# A nanobody against a HigA family antitoxin

The target is a HigA family addiction module antitoxin from an unclassified Caudoviricetes virus.

Target sequence: MEIKHAGQLLKEKCEELKISGYSLAKDIGVSNSTITRLFNLETKMTCELALKLESCQKLKLKANTWMKYQVNYDIYCLREVQVKNTNKNN

Starting nanobody, numbered sequentially along the chain: QVQLVETGGGLVQAGGSLRLSCATSGFINGNNLMGWYRQAPGKERELVASITYSGYSAYADSVKGRFTISRDNAKNTISLEMNSLKPDDTAVYYCNIRNVLNRGETNWGQGTQVTVSS

Structure prediction before any mutation:
Amino acid sequence: MEIKHAGQLLKEKCEELKISGYSLAKDIGVSNSTITRLFNLETKMTCELALKLESCQKLKLKANTWMKYQVNYDIYCLREVQVKNTNKNN
Amino acid sequence: QVQLVETGGGLVQAGGSLRLSCATSGFINGNNLMGWYRQAPGKERELVASITYSGYSAYADSVKGRFTISRDNAKNTISLEMNSLKPDDTAVYYCNIRNVLNRGETNWGQGTQVTVSS
Repeated sequence: MEIKHAGQLLKEKCEELKISGYSLAKDIGVSNSTITRLFNLETKMTCELALKLESCQKLKLKANTWMKYQVNYDIYCLREVQVKNTNKNN
Repeated sequence: QVQLVETGGGLVQAGGSLRLSCATSGFINGNNLMGWYRQAPGKERELVASITYSGYSAYADSVKGRFTISRDNAKNTISLEMNSLKPDDTAVYYCNIRNVLNRGETNWGQGTQVTVSS
């Protein structure tokens, strides 16, 4: 599975399908800022939002898929934040 | 291209405190890993502290419990609060931002000198 923040995946899907963030927010019943922050990777995908996105017939992705991307990304970032004594400028 | 400017360095006596700040020209987001490095004369640059956009942080053993990294995503700033400073902390401190998915996308500040006198 490609390592990707779920907000980045959502942004790419919306661009591919020509769905604006405003339109998406109205469709699933969330504020515009909820979608904007997620597109900008300022917040994480949540189970609640993933379920709302699953209800969007245009996206055709299950809540578990959204969460799988987010969890894999979060774990990757946590591993990258670790301070290592063995690196050679990586 | 993101530009980074460090401030807050200076001369301080052992046991003292300093707060370093790093202003960025670009927005900090979830793809960014931020950090502070330091380099003492004749030594290699070493990672001091790292922080994710979501706020999870890690520290070098030599600074744990004394230093705190933080970020203010709204102001696009990264800070390093340094307490209980020791002469061994004397170094040039560099702010760093990189893409977590592409380590080649790494940006450095020009550095700020921290000098701890006994």

All structures and changes in binding described here are computed predictions, not experimental observations.

## CDR1 beside target Leu41

The first mutant combines Gly30→Ala/Gly104→Asp, and the modelled interface improves. In the binder's CDR1, Gly30 uses its backbone to form hydrogen bonds with the backbone of target Leu41 and with target Tyr73. Alanine keeps both and adds packing against the same two residues, while neighbouring Asn29 gains a hydrogen bond to the backbone of target Asn40. Position 104, in CDR3, has no lasting contact with the target before or after. The added methyl group is the more visible explanation, but neither edit is tested alone. Both are carried into the working design, the best so far, on which new mutants are built and against which they are compared.

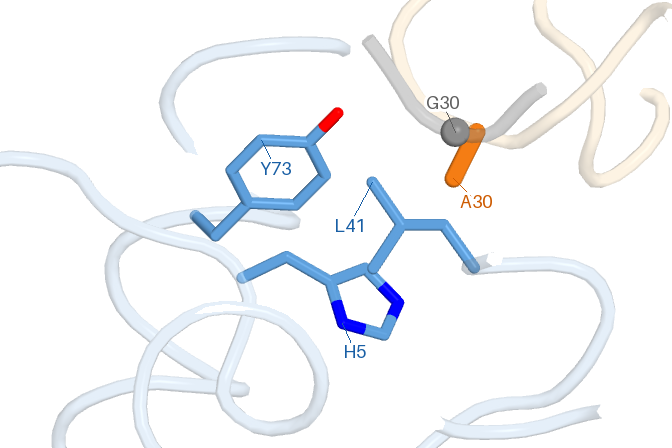
Gly30→Ala beside target His5, Leu41 and Tyr73, with the old side chain in gray, the new one in orange and target residues in blue. Throughout, dashed lines are the polar contacts of just the one model drawn; some don't hold up in repeat predictions, and the text doesn't count them.

With Asn29→Tyr, the modelled interface deteriorates sharply. Asn29 lies against target Leu41 while bonding to the backbone of target Asn40, and the tyrosine mutant yields no reliable binding arrangement. A large ring may not fit where a short amide reaches the main chain. Asparagine stays.

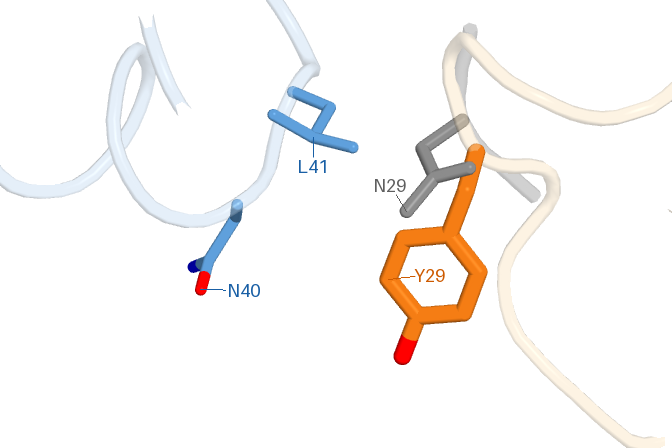
Asn29→Tyr near target Asn40 and Leu41, with the mutant overlaid on the earlier design's pose.

## Along the target helix from Tyr73 to Glu80

The pair Ala30→Ser/Val100→Ile leaves the modelled interface about level. Ser30 retains alanine's contacts and adds a hydrogen bond to the backbone of target Leu41. In CDR3, Ile100 preserves valine's backbone hydrogen bond to target Tyr76 and its packing on Cys77, and also reaches target Glu80. The extra contacts bring no net benefit, though opposing effects of the two edits could be cancelling. Neither is kept.

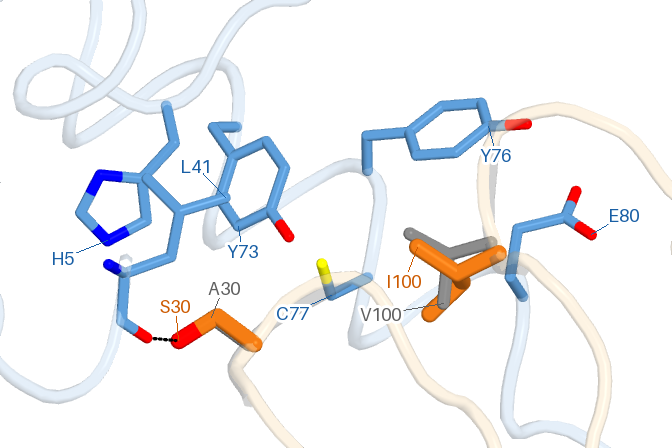
Ala30→Ser/Val100→Ile with target His5, Leu41, Tyr73, Tyr76, Cys77 and Glu80.

Val100→Thr makes the modelled interface deteriorate markedly. Threonine still bonds through its backbone to target Tyr76 and rests on Cys77, and it adds packing against Tyr76 and Glu80, so lost contacts are not the explanation. It has nearly valine's shape, with a hydroxyl in place of one methyl. That polar group probably gives up water on binding without finding a partner in return. Valine remains.

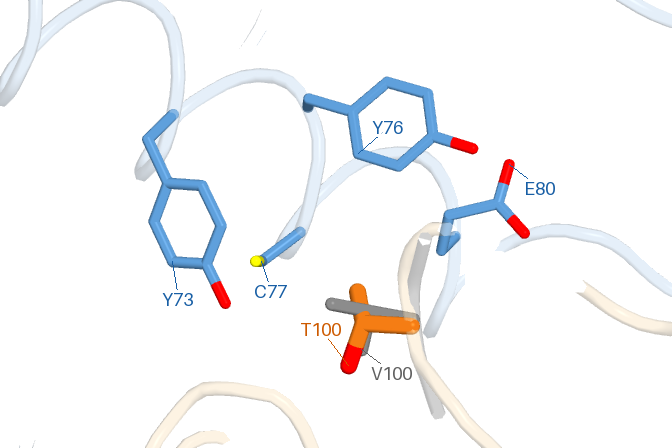
Val100→Thr among target Tyr73, Tyr76, Cys77 and Glu80.

## Around target Glu42 and Val81

The CDR2 edit Tyr53→Asp causes a large deterioration of the modelled interface and is dropped. The tyrosine packs against target Glu42, whereas the shorter aspartate only grazes target Leu41. The edit removes a broad packing surface and brings a negative charge near a glutamate, and either could account for the loss.

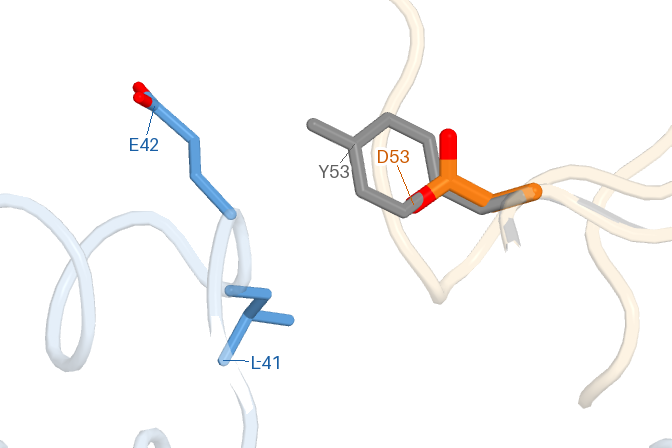
Tyr53→Asp next to target Leu41 and Glu42.

When the binder takes Leu33→Phe, the modelled interface again deteriorates steeply. This CDR1 leucine sits against target Glu80 and Val81. Phenylalanine touches both and extends to target Cys77, but the rest of the loop changes its hold. Binder Ala30 stops packing on target Tyr73, and binder Asn31 loses its backbone hydrogen bond to that tyrosine while picking up contact with target Leu41. The ring seems to be accommodated at its neighbours' expense, and it is not retained.

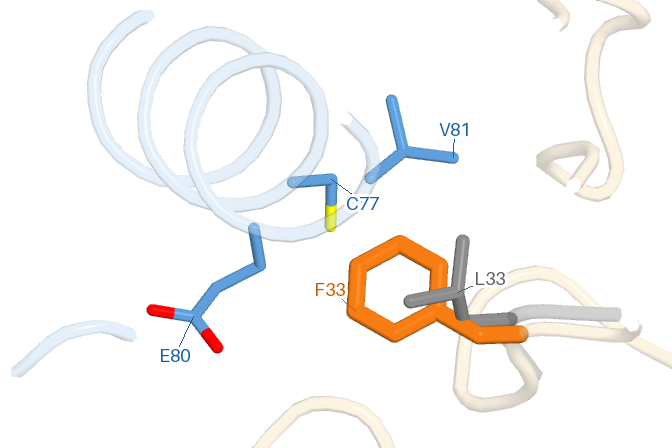
Leu33→Phe facing target Cys77, Glu80 and Val81.

At the same position, Leu33→Trp also brings a severe deterioration of the modelled interface. In place of leucine's fit against target Glu80 and Val81, there is no dependable pose to examine. Together, the two aromatic mutants suggest that room here is limited. Leucine stays.

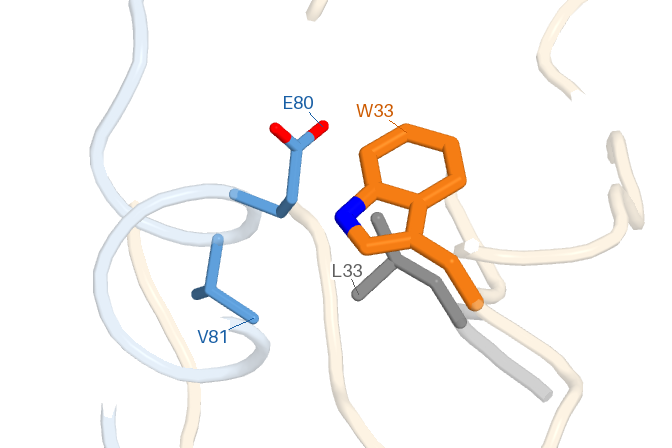
Leu33→Trp near target Glu80 and Val81.

For Thr52→Phe/Val100→Ile, the modelled interface deteriorates greatly. In the working design, Thr52 of CDR2 contacts target Val81, and Val100 engages target Tyr76 and Cys77. The double mutant cannot be placed on the target with confidence. Isoleucine at 100 has already appeared in a mutant with little net change, which casts suspicion on the bulky phenylalanine without isolating it. Both edits are discarded.

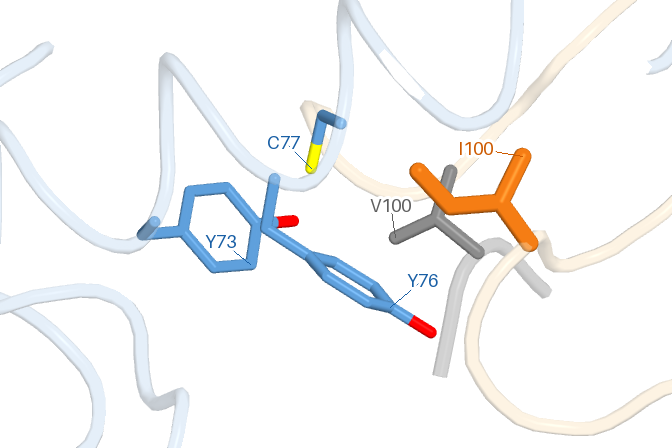
Val100→Ile with target Tyr73, Tyr76 and Cys77.

Two CDR2 edits, Ile51→Phe/Tyr53→Arg, together make the modelled interface deteriorate heavily. Position 51 only brushes target Val81 with either side chain. Arg53 keeps the packing on target Glu42 and bonds to its backbone, but forms no salt bridge despite the opposite charges. The binder also shifts. Its framework residues Tyr37 and Arg45 reach target Asn85 and Lys84, respectively, while Asn29 loses its bond to target Asn40 and Tyr56 leaves target Val81. The new contacts apparently do not repay the old ones. Either edit could be responsible, and neither is carried forward.

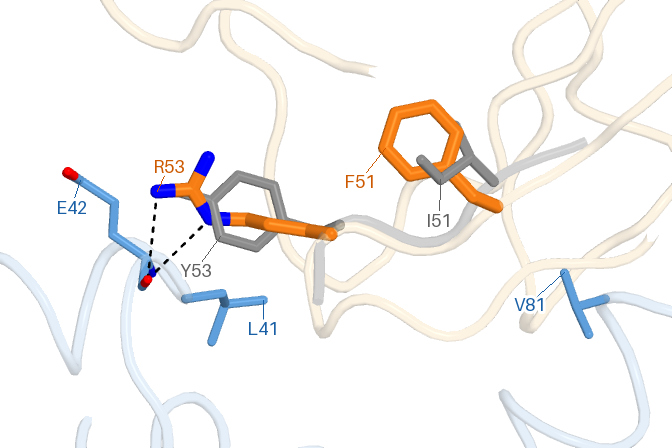
Ile51→Phe/Tyr53→Arg with target Leu41, Glu42 and Val81.

## Small side chains near target Tyr73 and Val81

With the CDR1 edit Asn31→Ser, the modelled interface improves. Asparagine hydrogen-bonds to target Tyr73 through both backbone and side chain, while serine makes only glancing contact with Tyr73 and Leu41. Binder Ala30 also loses its packing on target Tyr73, and Val100 its backbone bond to target Tyr76. The contacts do not explain the gain. A smaller residue might relieve strain or avoid the cost of burying an amide, but that is conjecture. Ser31 joins the working design.

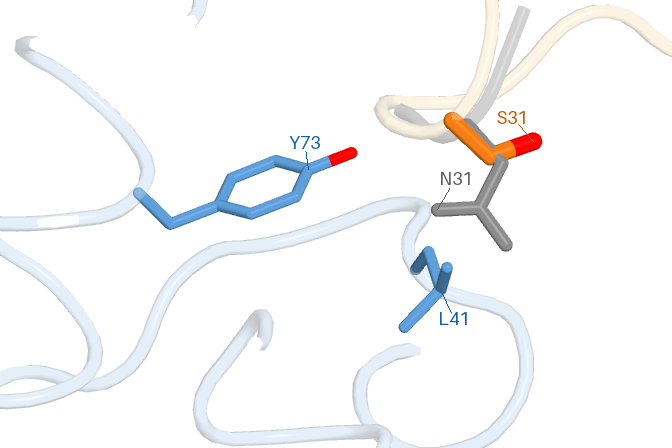
Asn31→Ser beside target Leu41 and Tyr73.

Ser50→Val is followed by a pronounced deterioration of the modelled interface. In the working design, this CDR2 serine forms a hydrogen bond with the backbone of target Val81. Valine has no hydroxyl to offer and scarcely meets that residue. The binder moves, so that Leu33 loses contact with target Glu80 and Val81, and Thr52 with Val81. A small polar side chain appears to help seat the surrounding packing, and serine is kept.

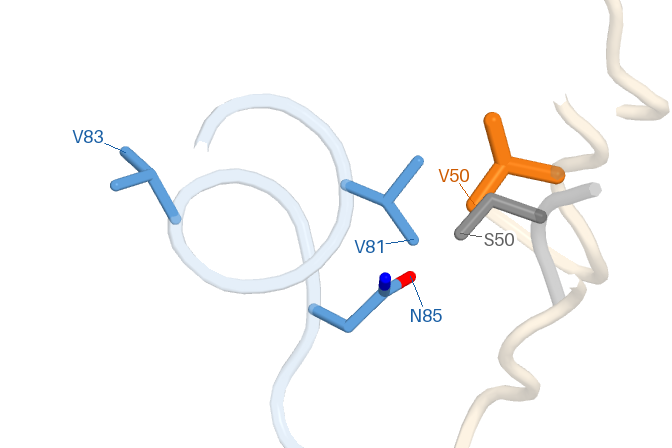
Ser50→Val near target Val81, Val83 and Asn85.

Ala30→Ser, now alone and alongside Ser31, makes the modelled interface deteriorate. Serine keeps alanine's backbone bonds and adds hydrogen bonds to target Tyr73 and the Leu41 backbone, but gives up packing on Leu41. Binder Ser31 and Val100 regain backbone bonds to target Tyr73 and Tyr76, respectively. Meanwhile Val100 trades contact with target Cys77 for Glu80, and binder Leu101 comes away from target Tyr76. The nonpolar packing may be worth more here than the added hydrogen bonds. Alanine remains.

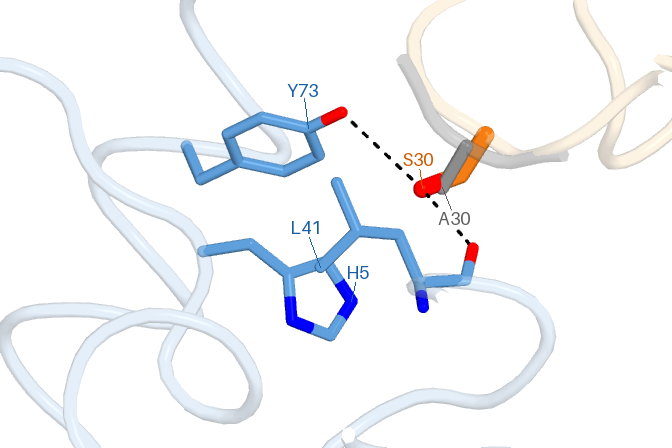
Ala30→Ser with target His5, Leu41 and Tyr73.

## CDR3 against target Tyr76

The modelled interface deteriorates substantially with Val100→Asn. Valine rests on target Tyr76 and Cys77, whereas asparagine holds only Cys77 and the binder changes position. Threonine and asparagine differ in shape but both fare badly here, which suggests that this site needs a nonpolar side chain. The edit is set aside.

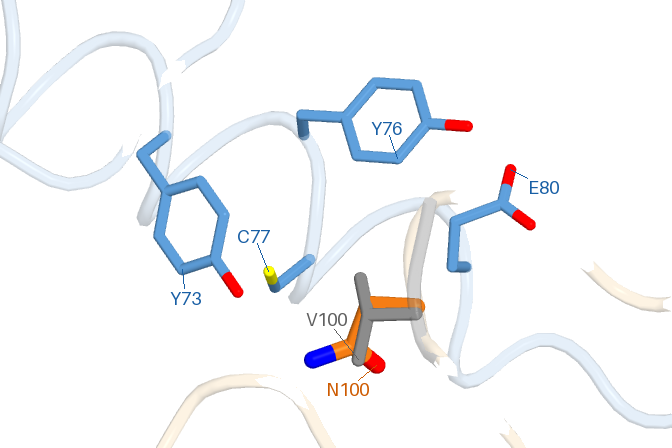
Val100→Asn among target Tyr73, Tyr76, Cys77 and Glu80.

Next door, Leu101→Thr leaves the modelled interface essentially unchanged. Leucine spans target Ile3, Tyr73 and Tyr76. Threonine keeps Ile3 and Tyr76 but loses Tyr73, and binder Ala58 gains contact with target Gln82. Position 101 thus accepts the same polar residue that is costly at 100, perhaps because it is more open to water. The working design keeps leucine.

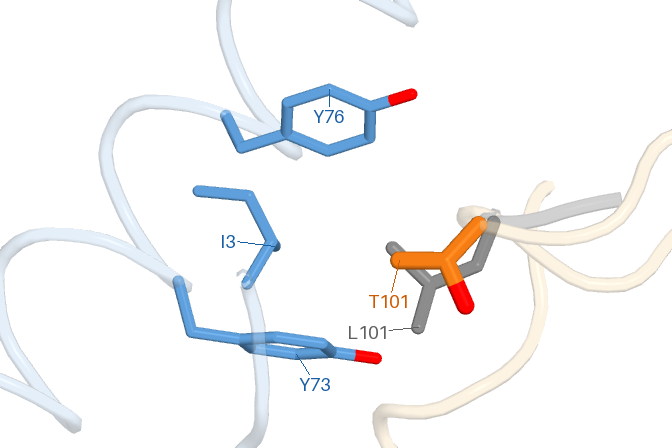
Leu101→Thr with target Ile3, Tyr73 and Tyr76.

## CDR1 and CDR2 across target Cys77 to Val81

Under Asn29→Ser/Leu33→Ile, the modelled interface deteriorates by a wide margin. Ser29 loses asparagine's bond to the backbone of target Asn40 and only skims Asn40 and Leu41. Ile33 still packs on target Glu80 and Val81, as leucine does. The pose shifts, bringing binder Tyr37 against target Asn85 and giving binder Arg98 a bond to the backbone of target Glu80. The weakened hold at 29 is a plausible cause, although isoleucine's different branching could also contribute. Neither edit is adopted.

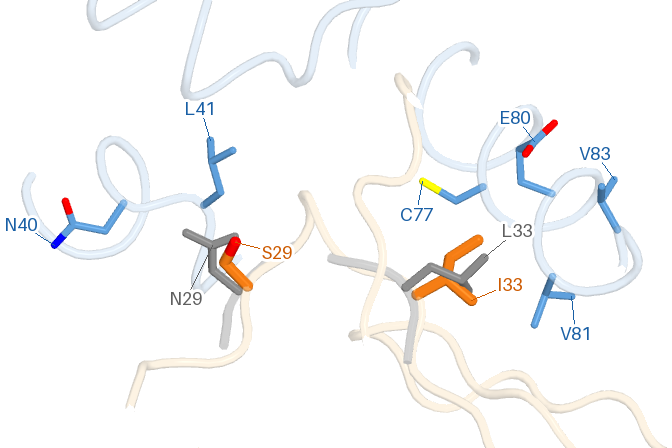
Asn29→Ser/Leu33→Ile with target Asn40, Leu41, Cys77, Glu80, Val81 and Val83.

With Thr52→Leu, the modelled interface improves. Threonine at this point touches target Cys77 and Val81, and leucine keeps both while reaching target Leu78. Nearby, binder Ala58 moves its contact from target Val81 to Gln82. A longer aliphatic side chain seems to cover this hydrophobic face of the helix more fully, without the rigid bulk of the phenylalanine tried earlier. Leu52 enters the working design.

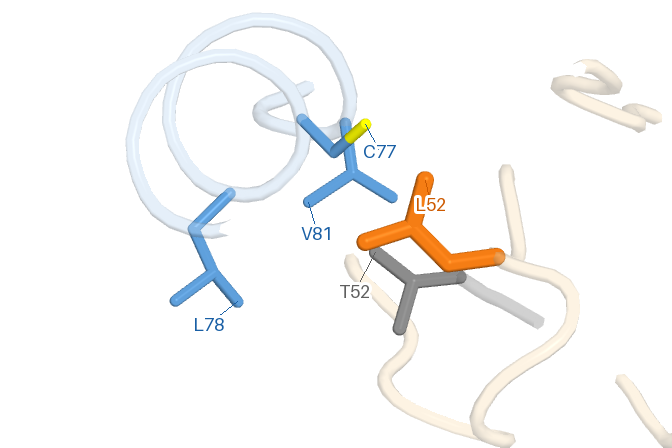
Thr52→Leu against target Cys77, Leu78 and Val81.

## What the target asks of a binder

The best design overall carries Gly30→Ala/Asn31→Ser/Thr52→Leu/Gly104→Asp. Its modelled interface is greatly improved over the starting one and is predicted with confidence.

Final sequence: QVQLVETGGGLVQAGGSLRLSCATSGFINASNLMGWYRQAPGKERELVASILYSGYSAYADSVKGRFTISRDNAKNTISLEMNSLKPDDTAVYYCNIRNVLNRDETNWGQGTQVTVSS

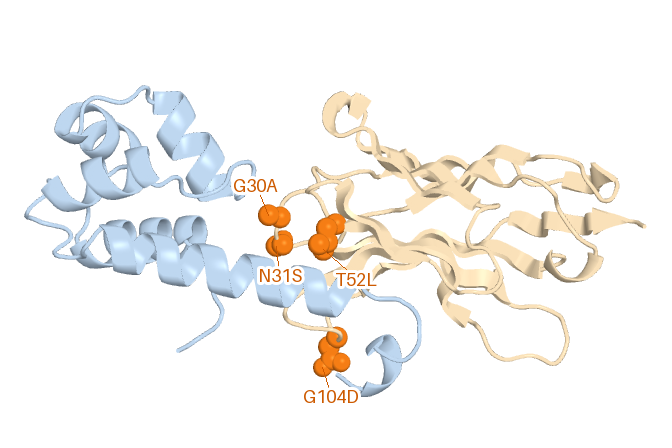
The whole final complex, with the target in pale blue, the binder in pale orange and the side chains that differ from the start as orange spheres.

The predictions favor closely fitted, nonpolar side chains along the target helix from Tyr73 to Val81. Binder Leu33 meets target Glu80 and Val81, Leu52 covers Cys77, Leu78 and Val81, and Val100 lies on Tyr73 and Cys77. Binder Leu101, against target Ile3, Tyr73 and Tyr76, is more forgiving. Binder Tyr56, Ala58 and Leu47 extend the packing over target Leu78, Val81, Gln82 and Val83, and Arg98 and Arg103 form salt bridges with target Glu80. These five positions are never edited, so their individual value is untested.

Near the target's Asn40 to Glu42 stretch, the predictions favor asparagine at binder position 29, alanine at 30, serine at 31 and tyrosine at 53. The polar side chains best worth preserving appear to be those that reach the target's backbone: Asn29 at Asn40 and Ser50 at Val81. Asp104 has no demonstrated role of its own.

The predictions argue against aromatic bulk at binder positions 29 and 33, and probably 52. They also disfavor polar residues at 100, aspartate at 53 and valine at 50. Extra hydrogen bonds are a poor guide by themselves, since the modelled interface deteriorates when serine adds them at 30 and improves when serine gives them up at 31.